# Side-chain swaps in a nanobody against a DUF3301 domain-containing protein

The site on this target, a DUF3301 domain-containing protein from Gammaproteobacteria, poses a mixed chemical problem. A helix presents arginine and lysine side chains, with charged tips on long hydrocarbon stems, while a nearby strand exposes backbone groups and acidic residues. The binder, a 119-residue nanobody, has to accommodate both surfaces. All structures and outcomes described here come from computation, and none has been checked by experiment.

Target sequence: MWYWWNAKGAKELALNTTRRHCRKLELQLLDDSIALRGFWLKRDSRGRTRLWRSYNFEFSSTGDDRYQGQIVLLGLNVETIDLQTHRFES

Starting nanobody: QVKLQESGGGLVQPGESLTLSCAVSVRDFGSYDLGWYRQAPGKQREMVASILTEGGGSYLDSVKGRFTVSRDNTKNTVKLQMNSLKPEDTAIYYCNADYLEDDELYKYWGQGTQVTVSS

A model of the two together, with the target as the first chain:
């Protein structure tokens, strides 16, 4: 049960976090979506094994461009959110 | 009501390190996304590092591997460890706290602290 529930909760957390991050940076999350690209078992900073999930997404900075981003979860915690280098000025 | 106060700025030589600290005066610190922005003369303010309520970090490409953002929810502080400083890092650094409620984004800023890396 927890791993099925955690999978749905993990995607919701990842998507909501990505939306918030893009909004703070005045970026448009394209298709309002993310896509799971990989998962593994990894240890957190305390040595506990957690499910690592990587999601990819696309964003636009000017409306006419398209860049790649990645959000990584370890368990139900956000580890990183990385954005491809992008232009703000045209 | 929301007050942010930065400290730790100064003048350093290239390759040296500085730690910036920001005290955030709020009741529910854990509900804020925190970050560091900088503005160099003649340039727009840019995000340097961000740390979310969920704990995830995000960094400007030019500082990845050199800068580390962290938060201490018991002391209501956010820190920026800046290693291997370069003259290009010279700027006023601003602490930022963001709060999202009901599709309203509230952004709060500190007064800024000067970091100067001599050339």
């Amino acid at each position: 049960m927890w791993y099925w529930w955690n999978a749905k909760g993990a995607k919701e957390l990842a998507l909501n976090t990505t939306r918030r991050h893009c909004r703070k940076l005045e970026l448009q999350l394209l298709d309002d979506s993310i896509a799971l690209r990989g998962f593994w078992l990894k240890r957190d900073s305390r040595g506990r094994t957690r499910l690592w999930r990587s999601y990819n997404f696309e964003f636009s900075s000017t409306g006419d461009d398209r860049y790649q981003g990645q959000i990584v979860l370890l368990g139900l915690n956000v580890e990183t959110i990385d954005l491809q280098t992008h232009r703000f000025e045209s | 009501q929301v007050k942010l106060q930065e400290s730790g700025g100064g003048l350093v030589q290239p390759g040296e390190s500085l730690t910036l600290s920001c005290a955030v005066s709020v009741r529910d610190f854990g509900s804020y996304d925190l970050g560091w922005y900088r503005q160099a003369p003649g340039k727009q303010r840019e995000m340097v590092a961000s740390i979310l309520t969920e704990g995830g970090g995000s960094y400007l490409d030019s500082v990845k591997g050199r800068f580390t953002v962290s938060r201490d929810n018991t002391k209501n502080t956010v820190k920026l460890q800046m290693n291997s400083l370069k003259p290009e890092d010279t700027a006023i650094y601003y602490c930022n706290a963001d709060y999202l409620e009901d599709d309203e984004l509230y952004k709060y800023w500190g007064q800024g602290t000067q970091v100067t890396v001599s050339s």

Residues are numbered sequentially along each chain, not by an antibody scheme. Every swap is in the nanobody, and each mutant is compared with the current lead, initially the starting design.

## Leu100 to Trp

Leu100, in CDR3, rests against Arg20 on the target helix. Replacing it with Trp is predicted to be harmless, and the lead is unchanged. The indole reaches target Arg23 as well as Arg20, but binder Asp33 stops packing on Arg20 and Lys24, and binder Glu54 loses its hydrogen bond to target Thr17. These changes may offset each other.

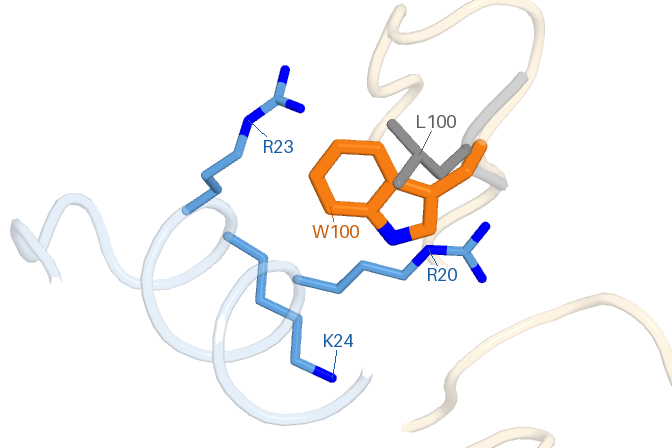
Leu100 to Trp near Arg20, Arg23 and Lys24, with the old side chain in gray, the new one in orange and target residues in blue. These views use one predicted model apiece and draw its polar contacts as dashes; the text follows the consensus of the predictions, so the two can differ.

## Gly57 to Pro

Gly57, in CDR2, forms backbone-to-backbone hydrogen bonds with Glu79 and Ile81 of the target strand. The Pro mutant ranks far worse and is dropped. It has no reliable modelled pose. Proline lacks an amide hydrogen and restricts the backbone, either of which could disrupt strand pairing.

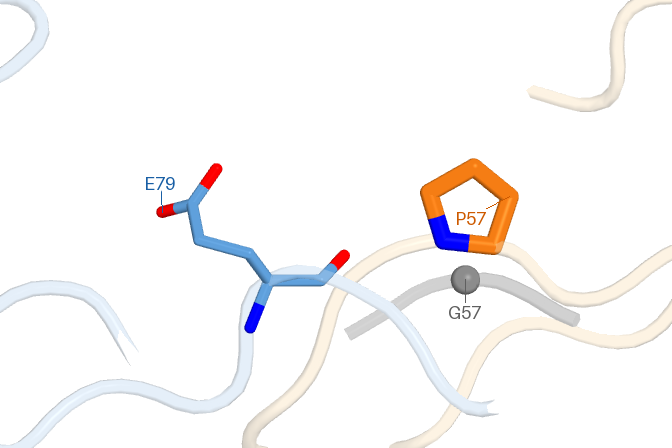
Gly57 to Pro beside target Glu79.

## Glu104 to Gln

Glu104, in CDR3, only grazes target Arg23. Swapping it for Gln makes no appreciable predicted difference, so Glu stays. The contact remains marginal, suggesting that this charge contributes little.

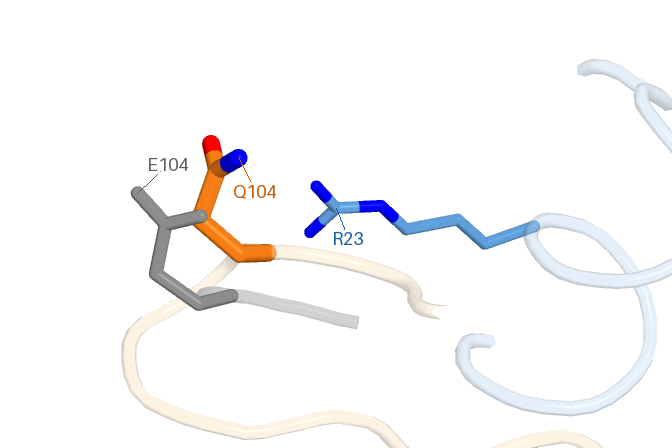
Glu104 to Gln beside target Arg23.

## Gly57 to Thr

Gly57, whose backbone pairs with target Glu79 and Ile81, is now replaced by Thr. The result is a large predicted gain, and this mutant becomes the current lead. The same hydrogen bonds persist, so the contacts alone do not explain the improvement. Plausibly, β-branched threonine favors an extended backbone and steadies the pairing, whereas glycine is too flexible and proline cannot pair properly.

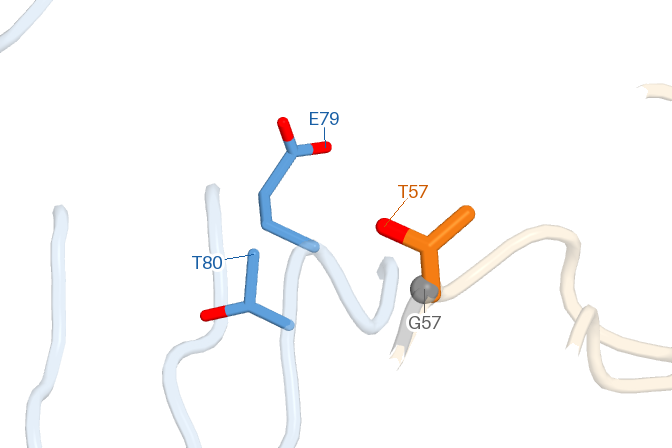
Gly57 to Thr beside target Glu79 and Thr80.

## Glu54 to Tyr

In the current lead, CDR2 residue Glu54 has a hydrogen bond to target Thr17, a salt bridge with Arg20 and packing against Val78. Tyr here is predicted to be very harmful and is not kept. The mutant cannot be placed on the target with confidence. The swap removes a charge and inserts a bulky ring between helix and strand, and either could be responsible.

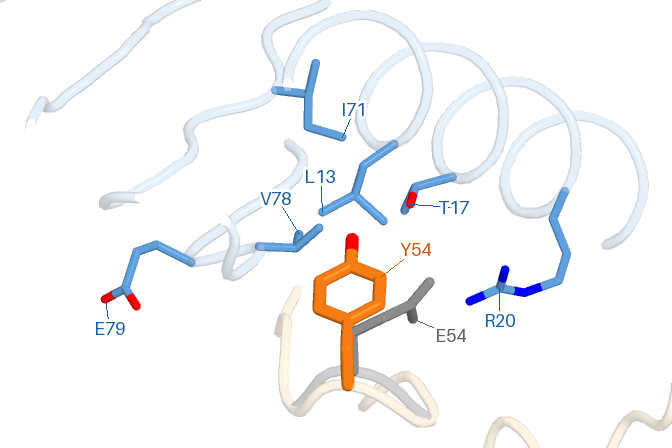
Glu54 to Tyr, overlaid on the earlier design's pose, with target Leu13, Thr17, Arg20, Ile71, Val78 and Glu79.

## Ser58 to Met

Ser58, in CDR2, packs against target Ile81 and hydrogen-bonds to its backbone. Met brings a large predicted loss, so Ser is retained. No dependable pose emerges, probably because the longer side chain needs more room and cannot replace the hydroxyl's bond.

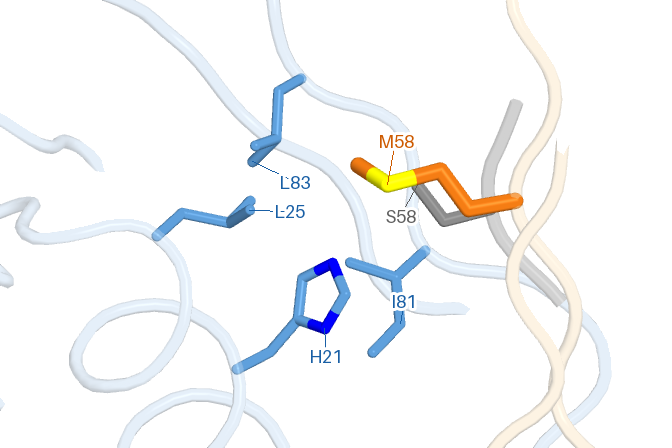
Ser58 to Met among target His21, Leu25, Ile81 and Leu83.

## Asp33 to Glu

Asp33, in CDR1, packs on target Arg20 and Lys24 and forms salt bridges with them. Lengthening it to Glu is predicted to weaken binding sharply, and the swap is discarded. The pose becomes uncertain even though the charge is preserved, which suggests that the carboxylate's exact reach matters.

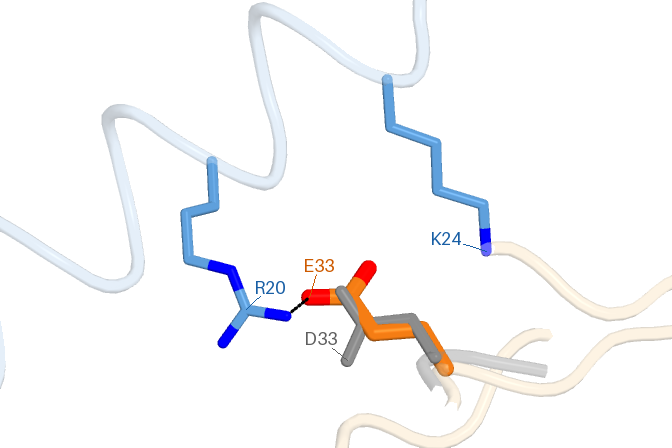
Asp33 to Glu facing target Arg20 and Lys24.

## Leu52 to Phe

Leu52, in CDR2, lightly brushes target Thr17, Arg20, His21, Lys24 and Ile81. With Phe in its place, the design ranks far worse, leaving the lead as it is. The ring packs on His21 and Ile81, and framework Gln44 gains contact with target Phe88. These additions do not explain the loss, though a larger residue in this enclosed spot may shift the nanobody's seating.

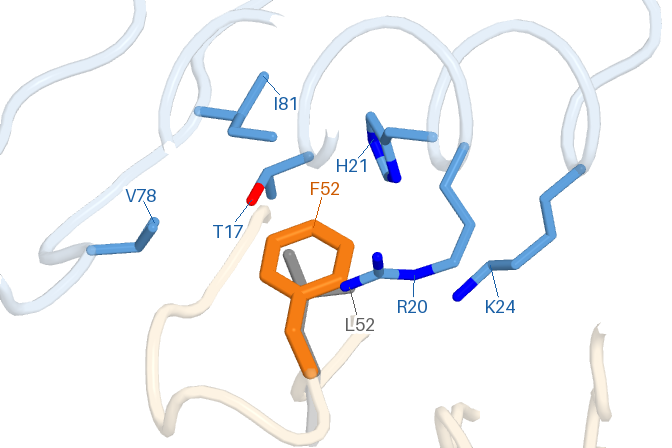
Leu52 to Phe surrounded by target Thr17, Arg20, His21, Lys24, Val78 and Ile81.

## Ser58 to Val

Ser58, hydrogen-bonded to the backbone of target Ile81, is next changed to Val. This swap is predicted to be strongly harmful and is set aside. Valine packs on target His21 and Ile81 but cannot make the side-chain hydrogen bond. Together with the Met result, this suggests that nonpolar contact is a poor substitute for a small hydroxyl side chain.

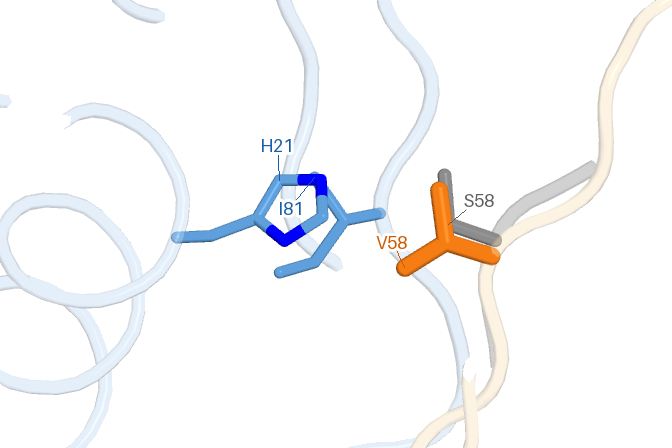
Ser58 to Val beside target His21 and Ile81.

## Leu105 to Glu

Leu105, in CDR3, lies against target Arg23 and Lys24. Glu produces a large predicted loss and is not adopted. Despite the complementary charge, the model finds no convincing pose. Leucine probably covers the hydrocarbon stems of these residues, a role that suits a carboxylate poorly.

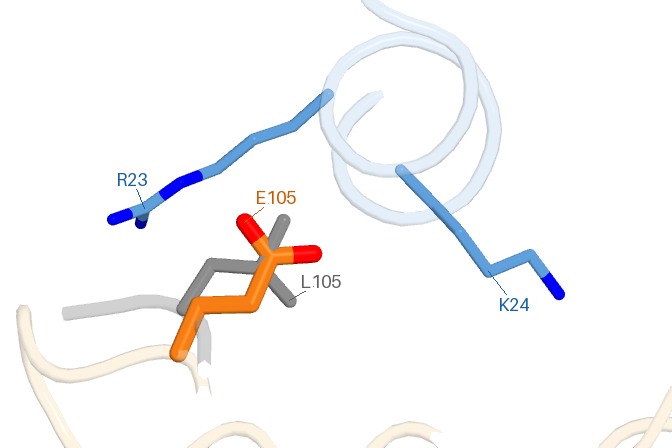
Leu105 to Glu beside target Arg23 and Lys24.

## Leu100 to Phe

Leu100, which packs on target Arg20, is changed to Phe. The swap is predicted to be helpful, and the mutant, which also carries Thr57, becomes the current lead. The ring contacts both Arg20 and Lys24. Meanwhile, binder Asp33 no longer packs on Arg20, and binder Glu54 loses its bonds to target Thr17 and Arg20. Phenylalanine may fit across the two basic side chains better than leucine or the larger tryptophan, enough to outweigh those losses.

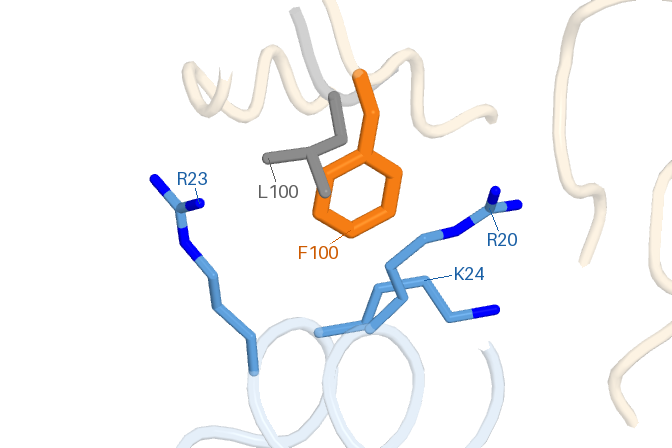
Leu100 to Phe near target Arg20, Arg23 and Lys24.

## Leu34 to Met

Leu34, in CDR1, has no consistent contact with the target. The Met mutant ranks about level with the current lead and is not carried forward. Met makes no steady contact either, as expected for a conservative swap outside the interface.

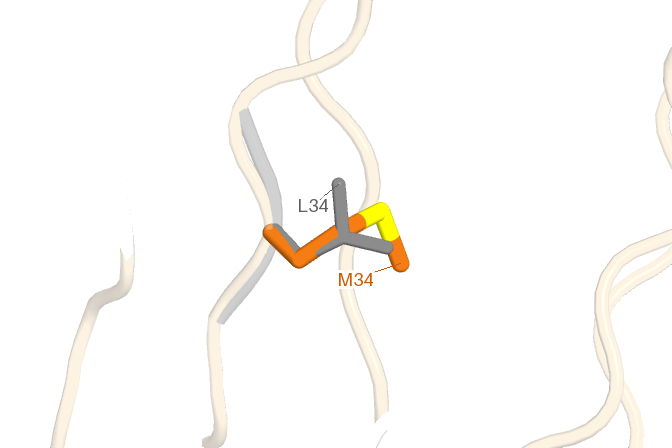
Leu34 to Met, with no target residue close enough to be drawn.

## Lys107 to Arg

Lys107, in CDR3, donates a hydrogen bond to the backbone of target Lys24. Arg is predicted to be harmless but no improvement, so Lys remains. Arginine makes the same bond, suggesting that either long, positive donor can serve.

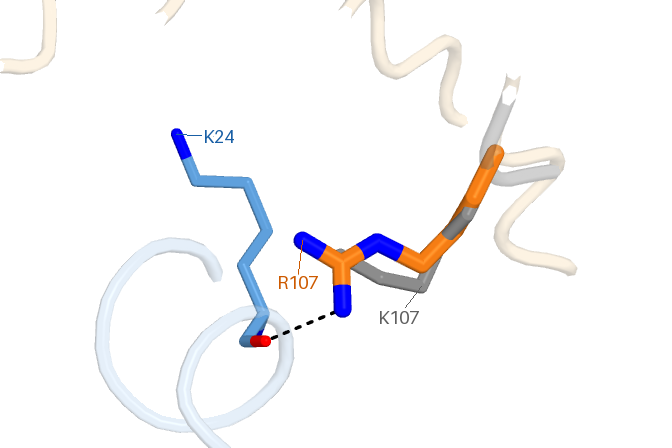
Lys107 to Arg beside target Lys24.

## Asp33 to Asn

In the current lead, Asp33 packs on target Lys24 and forms a salt bridge with it. Changing it to Asn is predicted to weaken binding greatly, and Asp stays. The mutant lacks a trustworthy pose. Asn keeps the size without the charge, and Glu kept the charge without the size, so the position appears to need both.

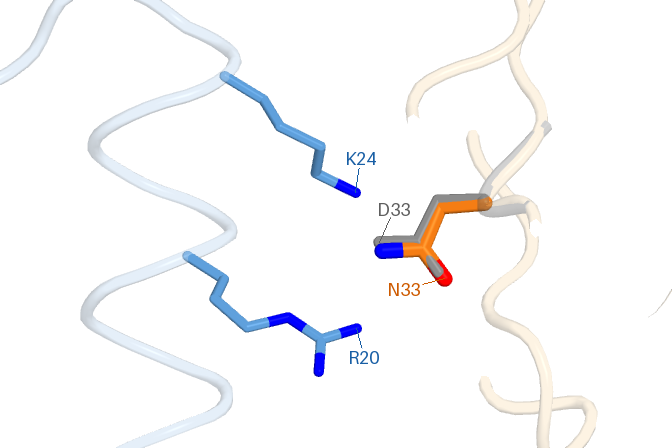
Asp33 to Asn, overlaid on the earlier design's pose, with target Arg20 and Lys24.

## Phe100 to Gly

Phe100 spans target Arg20 and Lys24. Removing the side chain with Gly ranks far worse, and the lead stands. No well-defined pose remains. Leu, Trp and Phe all supply a sizeable packing surface, whereas glycine offers none and may also loosen CDR3.

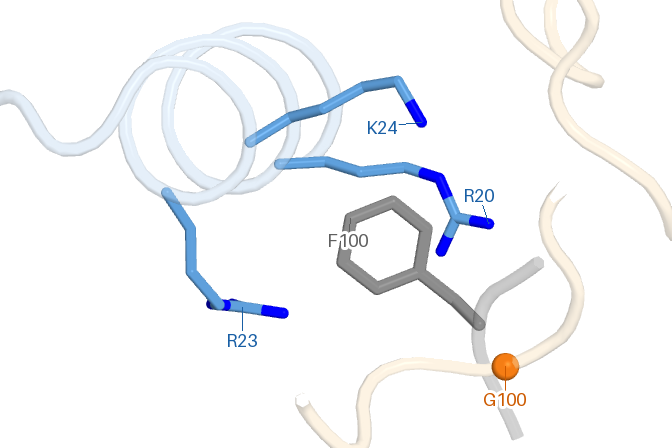
Phe100 to Gly near target Arg20, Arg23 and Lys24.

## Asp33 to Tyr

Asp33, the salt-bridge partner of target Lys24, is replaced by Tyr. A large predicted loss follows, and the swap is dropped. The placement is again uncertain. Tyrosine is both neutral and bulky, consistent with a need for a short acid here.

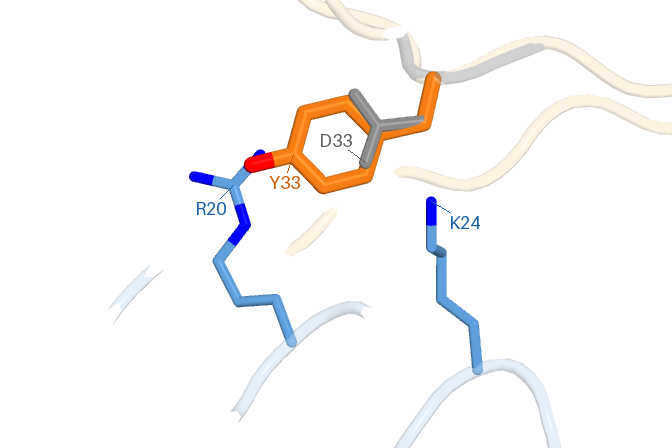
Asp33 to Tyr, overlaid on the earlier design's pose, with target Arg20 and Lys24.

## Leu105 to Gln

Leu105, packed against target Arg23 and Lys24, is swapped for Gln. The mutant ranks far worse and is not retained. Glutamine makes only glancing contact with those residues. Binder Asp33 loses its salt bridge to Lys24, and Ser58 loses a hydrogen bond to target His21, although Glu54 regains its bridge to Arg20 and Phe100 reaches Arg23. Since Glu also fares poorly, the likely requirement is a nonpolar side chain.

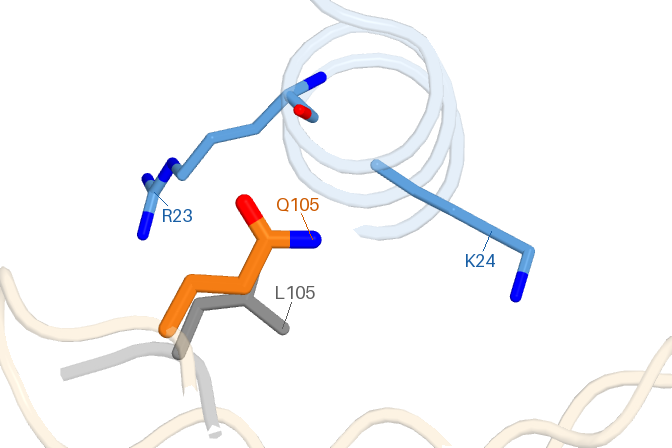
Leu105 to Gln beside target Arg23 and Lys24.

## Lys107 to Glu

Lys107, which bonds to the backbone of target Lys24, has its charge reversed with Glu. This is predicted to be very harmful, so Lys is kept. Glu107 packs on Lys24 and forms a salt bridge with it. Binder Asp98 also bridges to Lys24, and Glu54 to Arg20, while framework Tyr37 shifts from target Leu25 to Lys24. However, the backbone bond disappears, as do the Asp33 salt bridge and Phe100 packing with Lys24. The new acid may draw Lys24 away from more favorable partners.

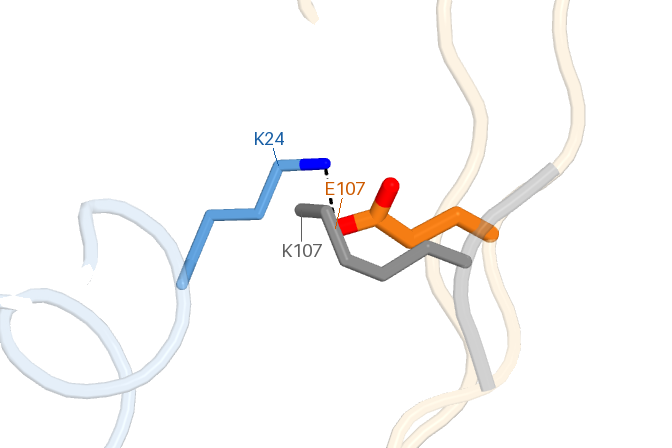
Lys107 to Glu beside target Lys24.

## The final design

The best design carries two swaps, Gly57 to Thr and Leu100 to Phe. It ranks far better than the start, and its interface is predicted with moderate confidence.

Final nanobody: QVKLQESGGGLVQPGESLTLSCAVSVRDFGSYDLGWYRQAPGKQREMVASILTEGGTSYLDSVKGRFTVSRDNTKNTVKLQMNSLKPEDTAIYYCNADYFEDDELYKYWGQGTQVTVSS

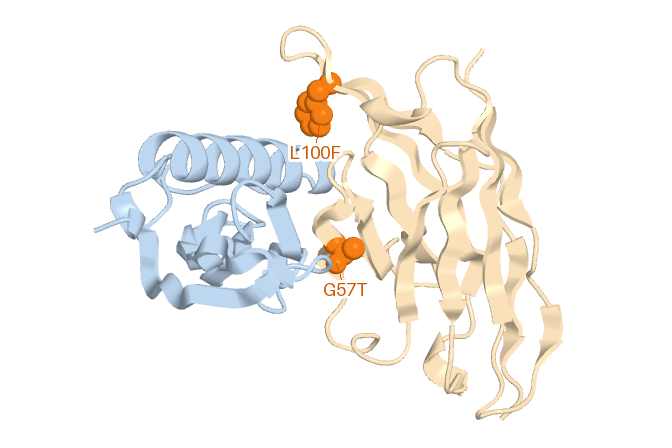
The final complex, with the target in pale blue, the binder in pale orange and the side chains that differ from the start as orange spheres.

## What the predictions favor

Along the target strand, the predictions favor backbone pairing through binder Gly56 and Thr57, with strand-forming threonine at 57 and a small hydroxyl side chain at 58. Framework Asp61 and Lys64 add polar contacts to target Thr85 and Asp82, and Tyr37 and Met47 cover target Leu25, though these positions were not varied.

On the helix, the interface centers on target Lys24. The predictions favor a short acid at binder position 33, a phenyl ring at 100, nonpolar leucine at 105 and a positive hydrogen-bond donor at 107. Positions 34 and 104 tolerate the conservative swaps tried.

The changes to avoid are proline at 57, bulky rings at 52 or 54, nonpolar residues at 58, a longer or neutral residue at 33, glycine at 100 and polar residues at 105. Adding acids at 105 or 107 is also disfavored: this basic helix appears to need cover for its hydrocarbon stems and a precisely placed counter-charge more than it needs extra negative charge.